# Substitutions in a nanobody designed against an ABM domain-containing protein

Target, an ABM domain-containing protein from Actinomycetes: MIARIWSAIATEKGAEAYRSHFEGSVVPSLRSVPGHRGAYLMERDSEGSVEIEVVTLWESMAAIRAFAGSDVDTAVVEPAARAALTGFDDTVTHFTVAVDTVQ

Starting nanobody: EVQLLESGGGLVQPGGSLRLSCAASGFFISIFLTSWVRQAPGKGPEWVSGIRGSNGNIYYADSVKGRFTISRDNSKNTLYLQMNSLRAEDTAVYYCAKTLKVGSDFTVIYRGQGTLVTVSS

In silico complex, binder last:
Amino acid sequence: MIARIWSAIATEKGAEAYRSHFEGSVVPSLRSVPGHRGAYLMERDSEGSVEIEVVTLWESMAAIRAFAGSDVDTAVVEPAARAALTGFDDTVTHFTVAVDTVQ
Amino acid sequence: EVQLLESGGGLVQPGGSLRLSCAASGFFISIFLTSWVRQAPGKGPEWVSGIRGSNGNIYYADSVKGRFTISRDNSKNTLYLQMNSLRAEDTAVYYCAKTLKVGSDFTVIYRGQGTLVTVSS
Repeated sequence: MIARIWSAIATEKGAEAYRSHFEGSVVPSLRSVPGHRGAYLMERDSEGSVEIEVVTLWESMAAIRAFAGSDVDTAVVEPAARAALTGFDDTVTHFTVAVDTVQ
Repeated sequence: EVQLLESGGGLVQPGGSLRLSCAASGFFISIFLTSWVRQAPGKGPEWVSGIRGSNGNIYYADSVKGRFTISRDNSKNTLYLQMNSLRAEDTAVYYCAKTLKVGSDFTVIYRGQGTLVTVSS
């Protein structure tokens, strides 16, 4: 299993908008993608802003290539996400999940 | 808690050199994009240089290419900036920062207190 990690930053209002976008658009879209196994949207206060880390879980790098295209390290960022965020990284990081204790 | 502690600033003559250090804690520079950003008196922040920790890619602003060298020691979680051939216009407070990158644009998530570099005769 592969963890695909992406970073962003938003205002408090932007983070609310991003959560709504994530729940309303991203989650349903990802459920239809073969090899997608789950996701976490994580937030932390950062001196008046909200630091965002999104982890998506995948069966394989092949599943990620089918989702993200041949340039797998490039983030897939929809227009609504771009509008909600103060900034985001155009590059993602991939990790092999060596141990998974989540039900 | 994220902390970024810059050091190595000072007064130097034009053409001189300085080496800045940044001790990071609360995140791994071996994973994330870590940058130097400077702010001259009366001006806005200017991004200077960065290393993307996960792949080692290095970036420089055009104003410093060939004069400044960014480096890191992942075992010490420390970022460096070697500044050579310094000019009066390099005078600024230099900040170490955890940043994001979109194309040529950079966004600061965290930064330190900064270290003052003064280039003067």

Residues are numbered sequentially along each chain, not by an antibody scheme. Every structure and binding change here is computed from a predicted interface, and none is measured.

The site is largely made of β-strands and is rich in acidic residues. The nanobody's CDR3 loop spans the target's Ser7 to Ile9, the segment from Gly87 to Asp90, and a polar patch containing Arg44, Ser46 and Glu51. CDR2 meets target Asp89, Thr91 and Thr93, while CDR1 rests against Phe95. Each variant is made from, and compared with, the best design so far, called the baseline. All substitutions are in the nanobody.

## Arg52Tyr

Given Arg52Tyr, predicted binding to the target drops. In CDR2, Arg52 forms a salt bridge with target Asp89 and lies against Thr91. The variant cannot be placed reliably on the target, but losing the positive charge is a plausible cause. The starting design remains the baseline.

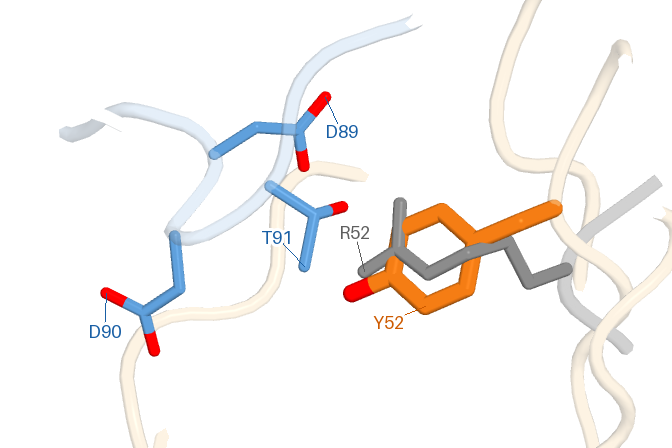
Arg52Tyr, with the old side chain in gray, the new one in orange, and target Asp89, Asp90 and Thr91 in blue. Each close-up shows one of several predicted models, with close polar atoms joined by dashes; the discussion ignores those that don't recur across predictions.

## Lys101His and Tyr110Asn

Under Lys101His and Tyr110Asn, both in CDR3, computed affinity goes down. Lys101 shares a backbone hydrogen bond with target Asp90, which histidine could in principle keep. Tyr110 hydrogen-bonds to target Arg44 and Glu51 and packs against Ser46 and Glu51. Asparagine may be too short to do likewise, although the new geometry is uncertain and the two effects cannot be separated.

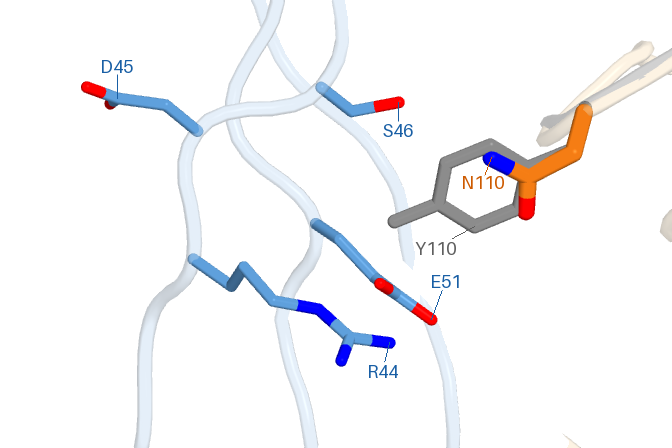
Tyr110Asn, overlaid on the baseline's pose, with target Arg44, Ser46 and Glu51.

## Leu100Asn and Tyr110Asp

Following Leu100Asn and Tyr110Asp, the nanobody is predicted to bind more weakly. Leu100, in CDR3, nestles among target Ser7, Ala8, Phe88 and Asp89. Asparagine offers less nonpolar surface there, and aspartate at 110 could repel target Glu51. Either may contribute, but no dependable structure emerges.

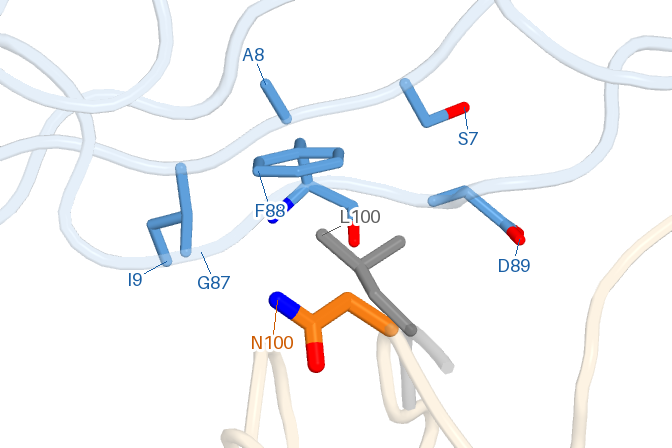
Leu100Asn, overlaid on the baseline's pose, with target Ser7, Ala8, Phe88 and Asp89.

## Tyr110Trp

Tyr110Trp raises modelled binding above the baseline. Tryptophan gives up tyrosine's hydrogen bond to target Arg44, keeps one to Glu51, and lies against Asp45 and Ser46. Arg44 gains a hydrogen bond to the backbone of nanobody Gly26. The indole probably suits this strand by combining a broad face with a hydrogen-bond donor. This variant becomes the baseline.

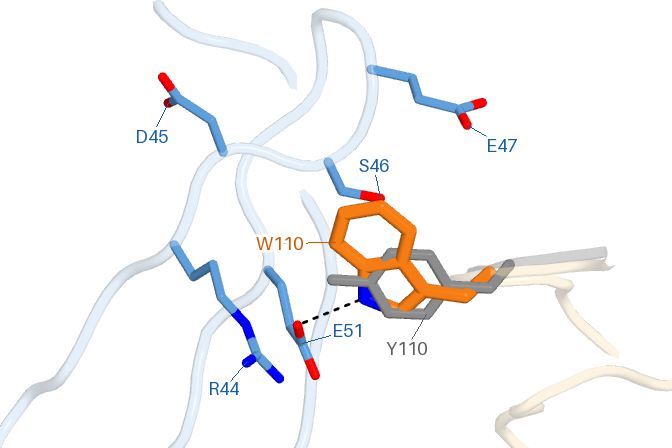
Tyr110Trp beside target Arg44, Asp45, Ser46 and Glu51.

## Ile31Phe and Leu100Tyr

There is reason to expect that Ile31Phe with Leu100Tyr makes binding much weaker. Ile31, in CDR1, touches target Phe95, and in this baseline Leu100 reaches target Ile9 as well as its earlier partners. Aromatic rings could crowd either spot, though their placement is unresolved.

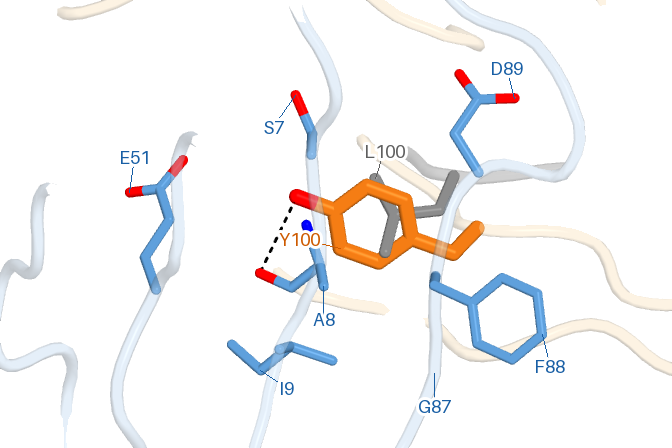
Leu100Tyr among target Ser7, Ala8, Ile9, Phe88 and Asp89.

## Leu100Phe

Given Leu100Phe alone, predicted binding drops sharply, and no clear arrangement replaces leucine's packing across the target strands. Phenylalanine is also hydrophobic, so the position appears to depend on size and shape too.

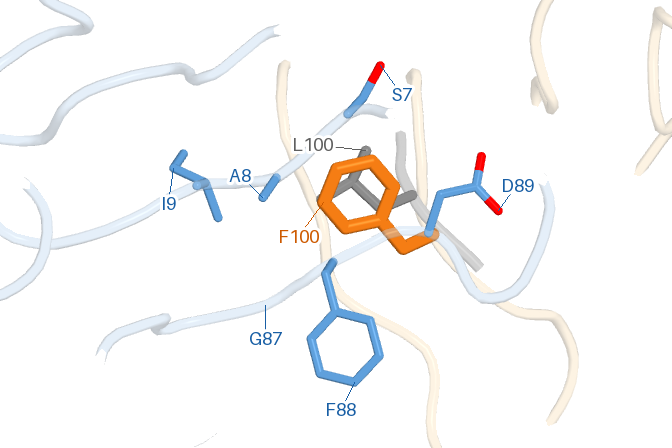
Leu100Phe with target Ser7, Ala8, Ile9, Phe88 and Asp89.

## Lys98His

Under Lys98His, computed affinity falls steeply. In the baseline's CDR3, Lys98 forms salt bridges with target Glu51 and Glu53, despite the nearby positive charge of Arg44. Histidine's contacts are uncertain, but a shorter, mostly neutral side chain is unlikely to keep those ion pairs.

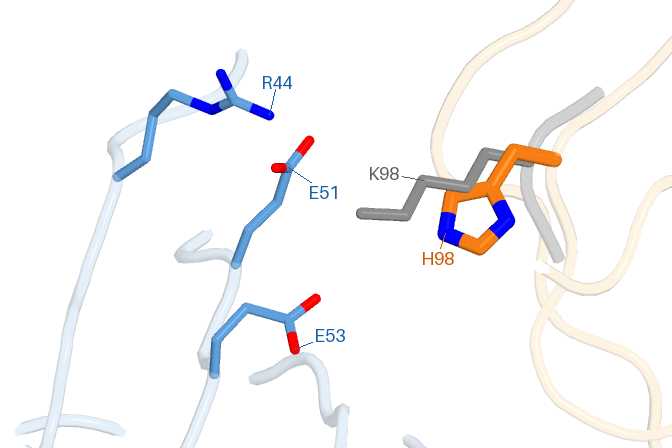
Lys98His near target Arg44, Glu51 and Glu53.

## Ile31Leu

Following Ile31Leu, the nanobody is expected to bind far more weakly. Isoleucine's branching may matter for its fit against target Phe95. With no reliable structure for the variant, however, the contacts do not explain so large a loss.

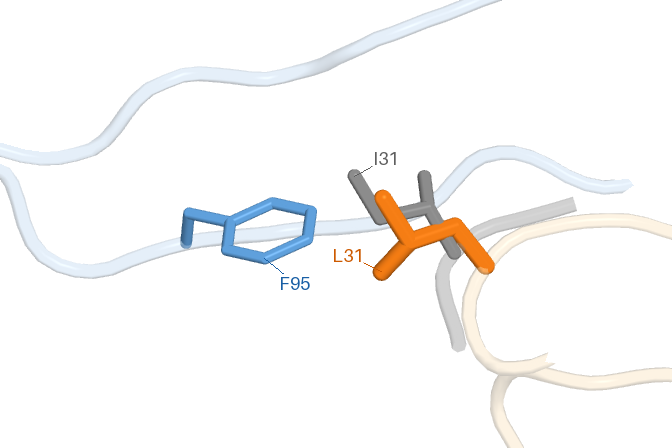
Ile31Leu beside target Phe95.

## Arg52His and Leu100Gln

Arg52His with Leu100Gln puts modelled binding far below the baseline. Histidine probably forfeits the salt bridge to target Asp89, while glutamine brings a polar amide to leucine's place near target Ile9 and Phe88. The complex is poorly defined, and neither substitution can be singled out.

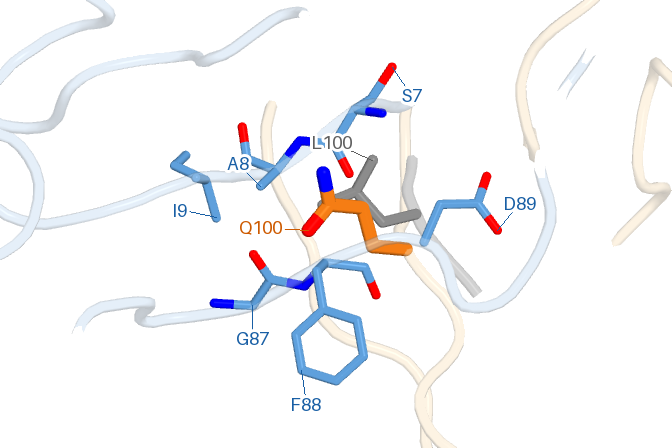
Leu100Gln among target Ser7, Ala8, Ile9, Phe88 and Asp89.

## Arg52Tyr in the Trp110 background

Arg52Tyr is expected to make this baseline's binding much weaker. Again the variant has no well-defined placement. Trp110 apparently cannot compensate for removing arginine's ion pair with target Asp89.

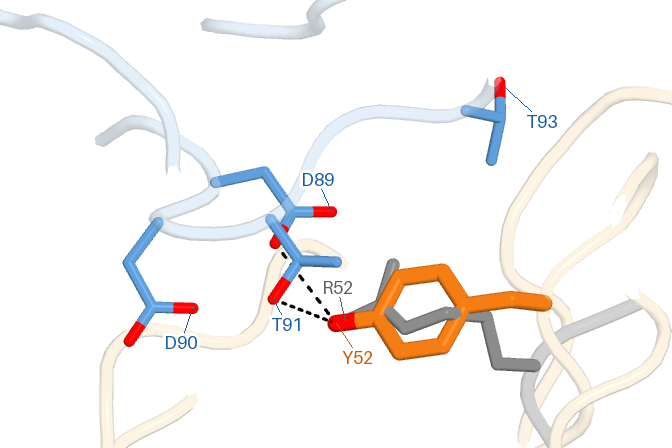
Arg52Tyr near target Asp89, Thr91 and Thr93.

## Ser54Arg

Given Ser54Arg, predicted binding drops by a wide margin. In the baseline's CDR2, Ser54 sits against target Thr93 and hydrogen-bonds to it. Arginine may be too bulky for so close an approach, though no trustworthy structure confirms this.

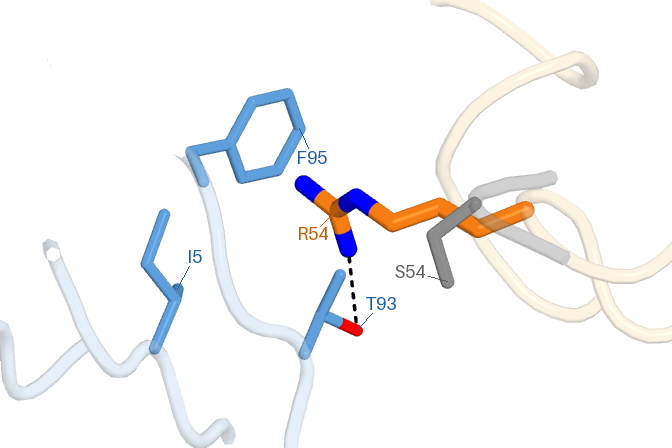
Ser54Arg with target Ile5, Thr93 and Phe95.

## Trp110Glu

Under Trp110Glu, computed affinity goes down greatly. The new contacts cannot be assigned, but glutamate lacks the ring that covers target Asp45 and Ser46. It would also replace a hydrogen-bond donor with a negative charge beside target Glu51.

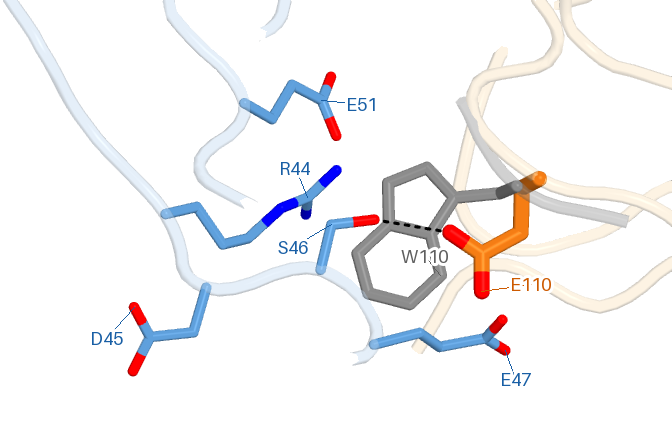
Trp110Glu beside target Asp45, Ser46 and Glu51.

## Arg52Phe

Following Arg52Phe, the nanobody is predicted to bind much more weakly, in no settled orientation. Phenylalanine, like tyrosine, cannot form an ion pair with target Asp89, which again suggests that bulk cannot stand in for arginine's charge.

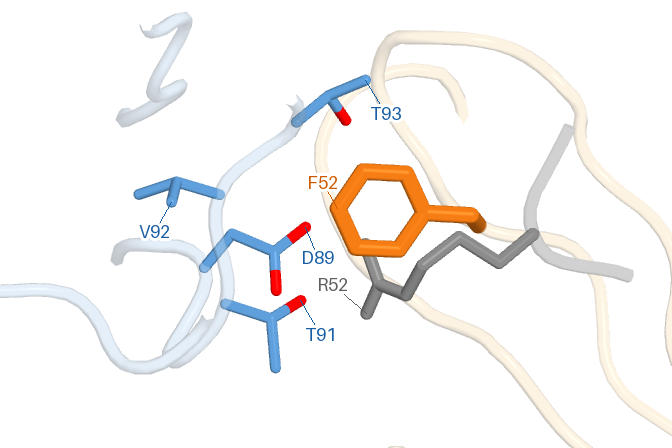
Arg52Phe near target Asp89, Thr91, Val92 and Thr93.

## Val102Tyr

Val102Tyr leaves modelled binding about level with the baseline. Val102, in CDR3, touches target Phe88. Tyrosine keeps that contact, adds packing against Asp90 and hydrogen-bonds to Arg82. These extra contacts bring no evident gain, and the substitution is not carried forward.

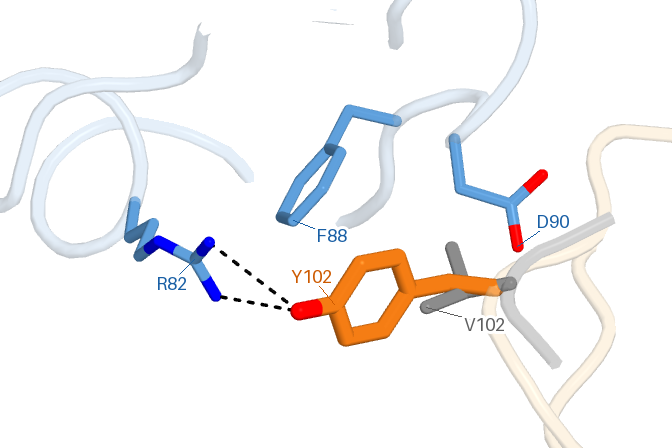
Val102Tyr with target Arg82, Phe88 and Asp90.

## Arg52Tyr and Val102Leu

There is reason to expect that Arg52Tyr with Val102Leu makes binding far weaker. Whether leucine keeps valine's contact with target Phe88 is unclear. Arg52Tyr causes a large predicted loss by itself, so this pair says little about leucine.

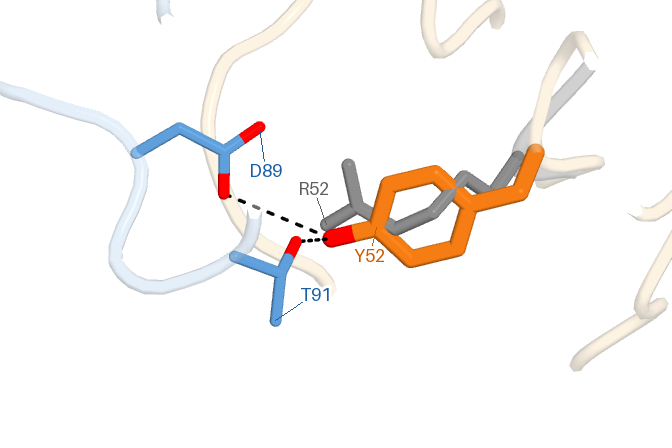
Arg52Tyr beside target Asp89 and Thr91.

## Val102Arg

Given Val102Arg, predicted binding rises. Arginine retains the packing against target Phe88 but brings its charge close to target Arg82, which would ordinarily be unfavorable. The contacts do not account for the gain. The new baseline carries Arg102 and Trp110.

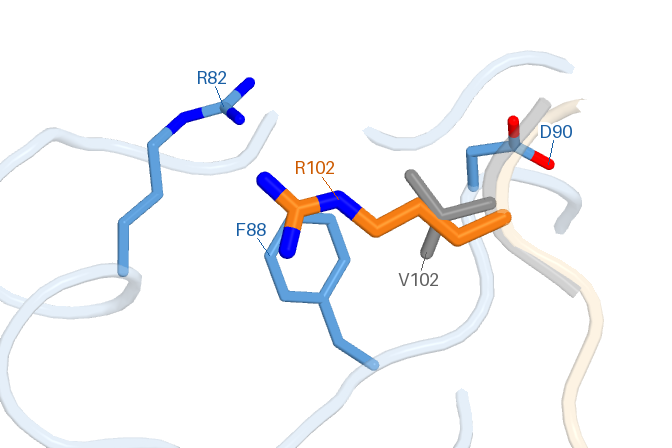
Val102Arg near target Arg82, Phe88 and Asp90.

## Arg102Asn and Ile109Val

Under Arg102Asn and Ile109Val, computed affinity goes up. Asparagine still touches target Phe88, without placing a positive charge near Arg82. At CDR3 position 109, the smaller valine preserves isoleucine's packing against target Ile9 and Glu51 and its backbone hydrogen bond to Ser46. Relief of repulsion or an easier fit could contribute, but neither substitution is tested alone. Both are kept.

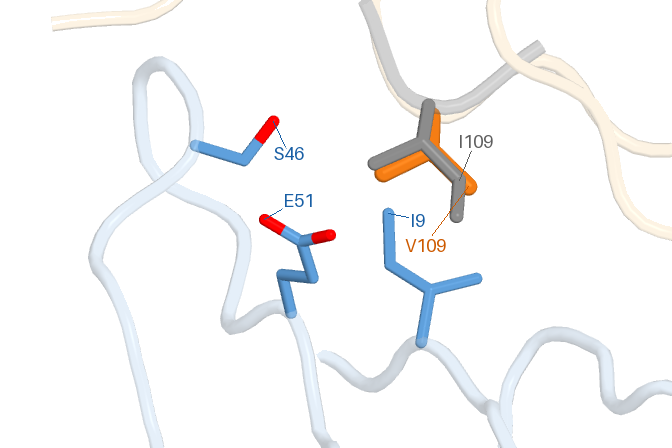
Ile109Val with target Ile9, Ser46 and Glu51.

## The resulting design

The best design of the series differs from the start by Val102Asn, Ile109Val and Tyr110Trp. It is predicted to bind far more strongly, through a confidently modelled interface.

Final nanobody: EVQLLESGGGLVQPGGSLRLSCAASGFFISIFLTSWVRQAPGKGPEWVSGIRGSNGNIYYADSVKGRFTISRDNSKNTLYLQMNSLRAEDTAVYYCAKTLKNGSDFTVVWRGQGTLVTVSS

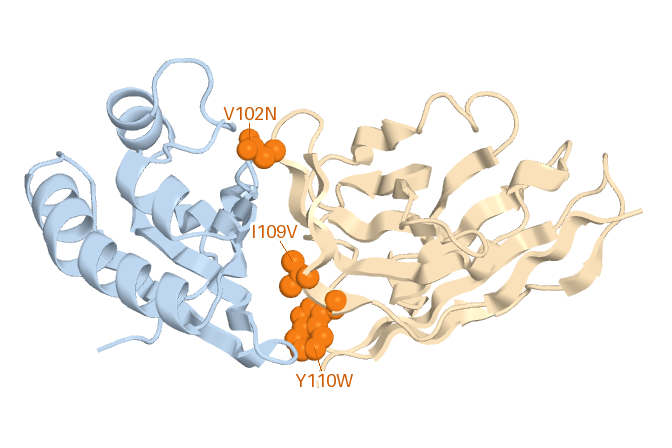
The final complex, with the target in pale blue, the nanobody in pale orange, and side chains that differ from the start as orange spheres.

## What the target asks of a binder

The predictions favor positive side chains placed against particular target carboxylates: Arg52 at Asp89, and Lys98 at Glu51 and Glu53. They also favor aliphatic residues of a particular shape, with Leu100 against target Ser7 to Ile9, Phe88 and Asp89, and Ile31 against Phe95. A small, polar serine suits position 54. At 110, tryptophan is the best residue tried, offering both an aromatic face and a hydrogen bond to target Glu51.

Position 102 is more permissive, since valine, tyrosine, arginine and asparagine all reach target Phe88. The favored combination is Asn102 with Val109. Backbone hydrogen bonds from nanobody residues 26, 101, 103 and 109 complete the interface, so the loop conformations are probably worth preserving.

The predictions weigh against neutral rings at 52 and 98, aromatic bulk at 100, arginine at 54, negative charge at 110, and even the conservative change to leucine at 31. Polar amides at 100 also fare poorly, though they appear only alongside other substitutions.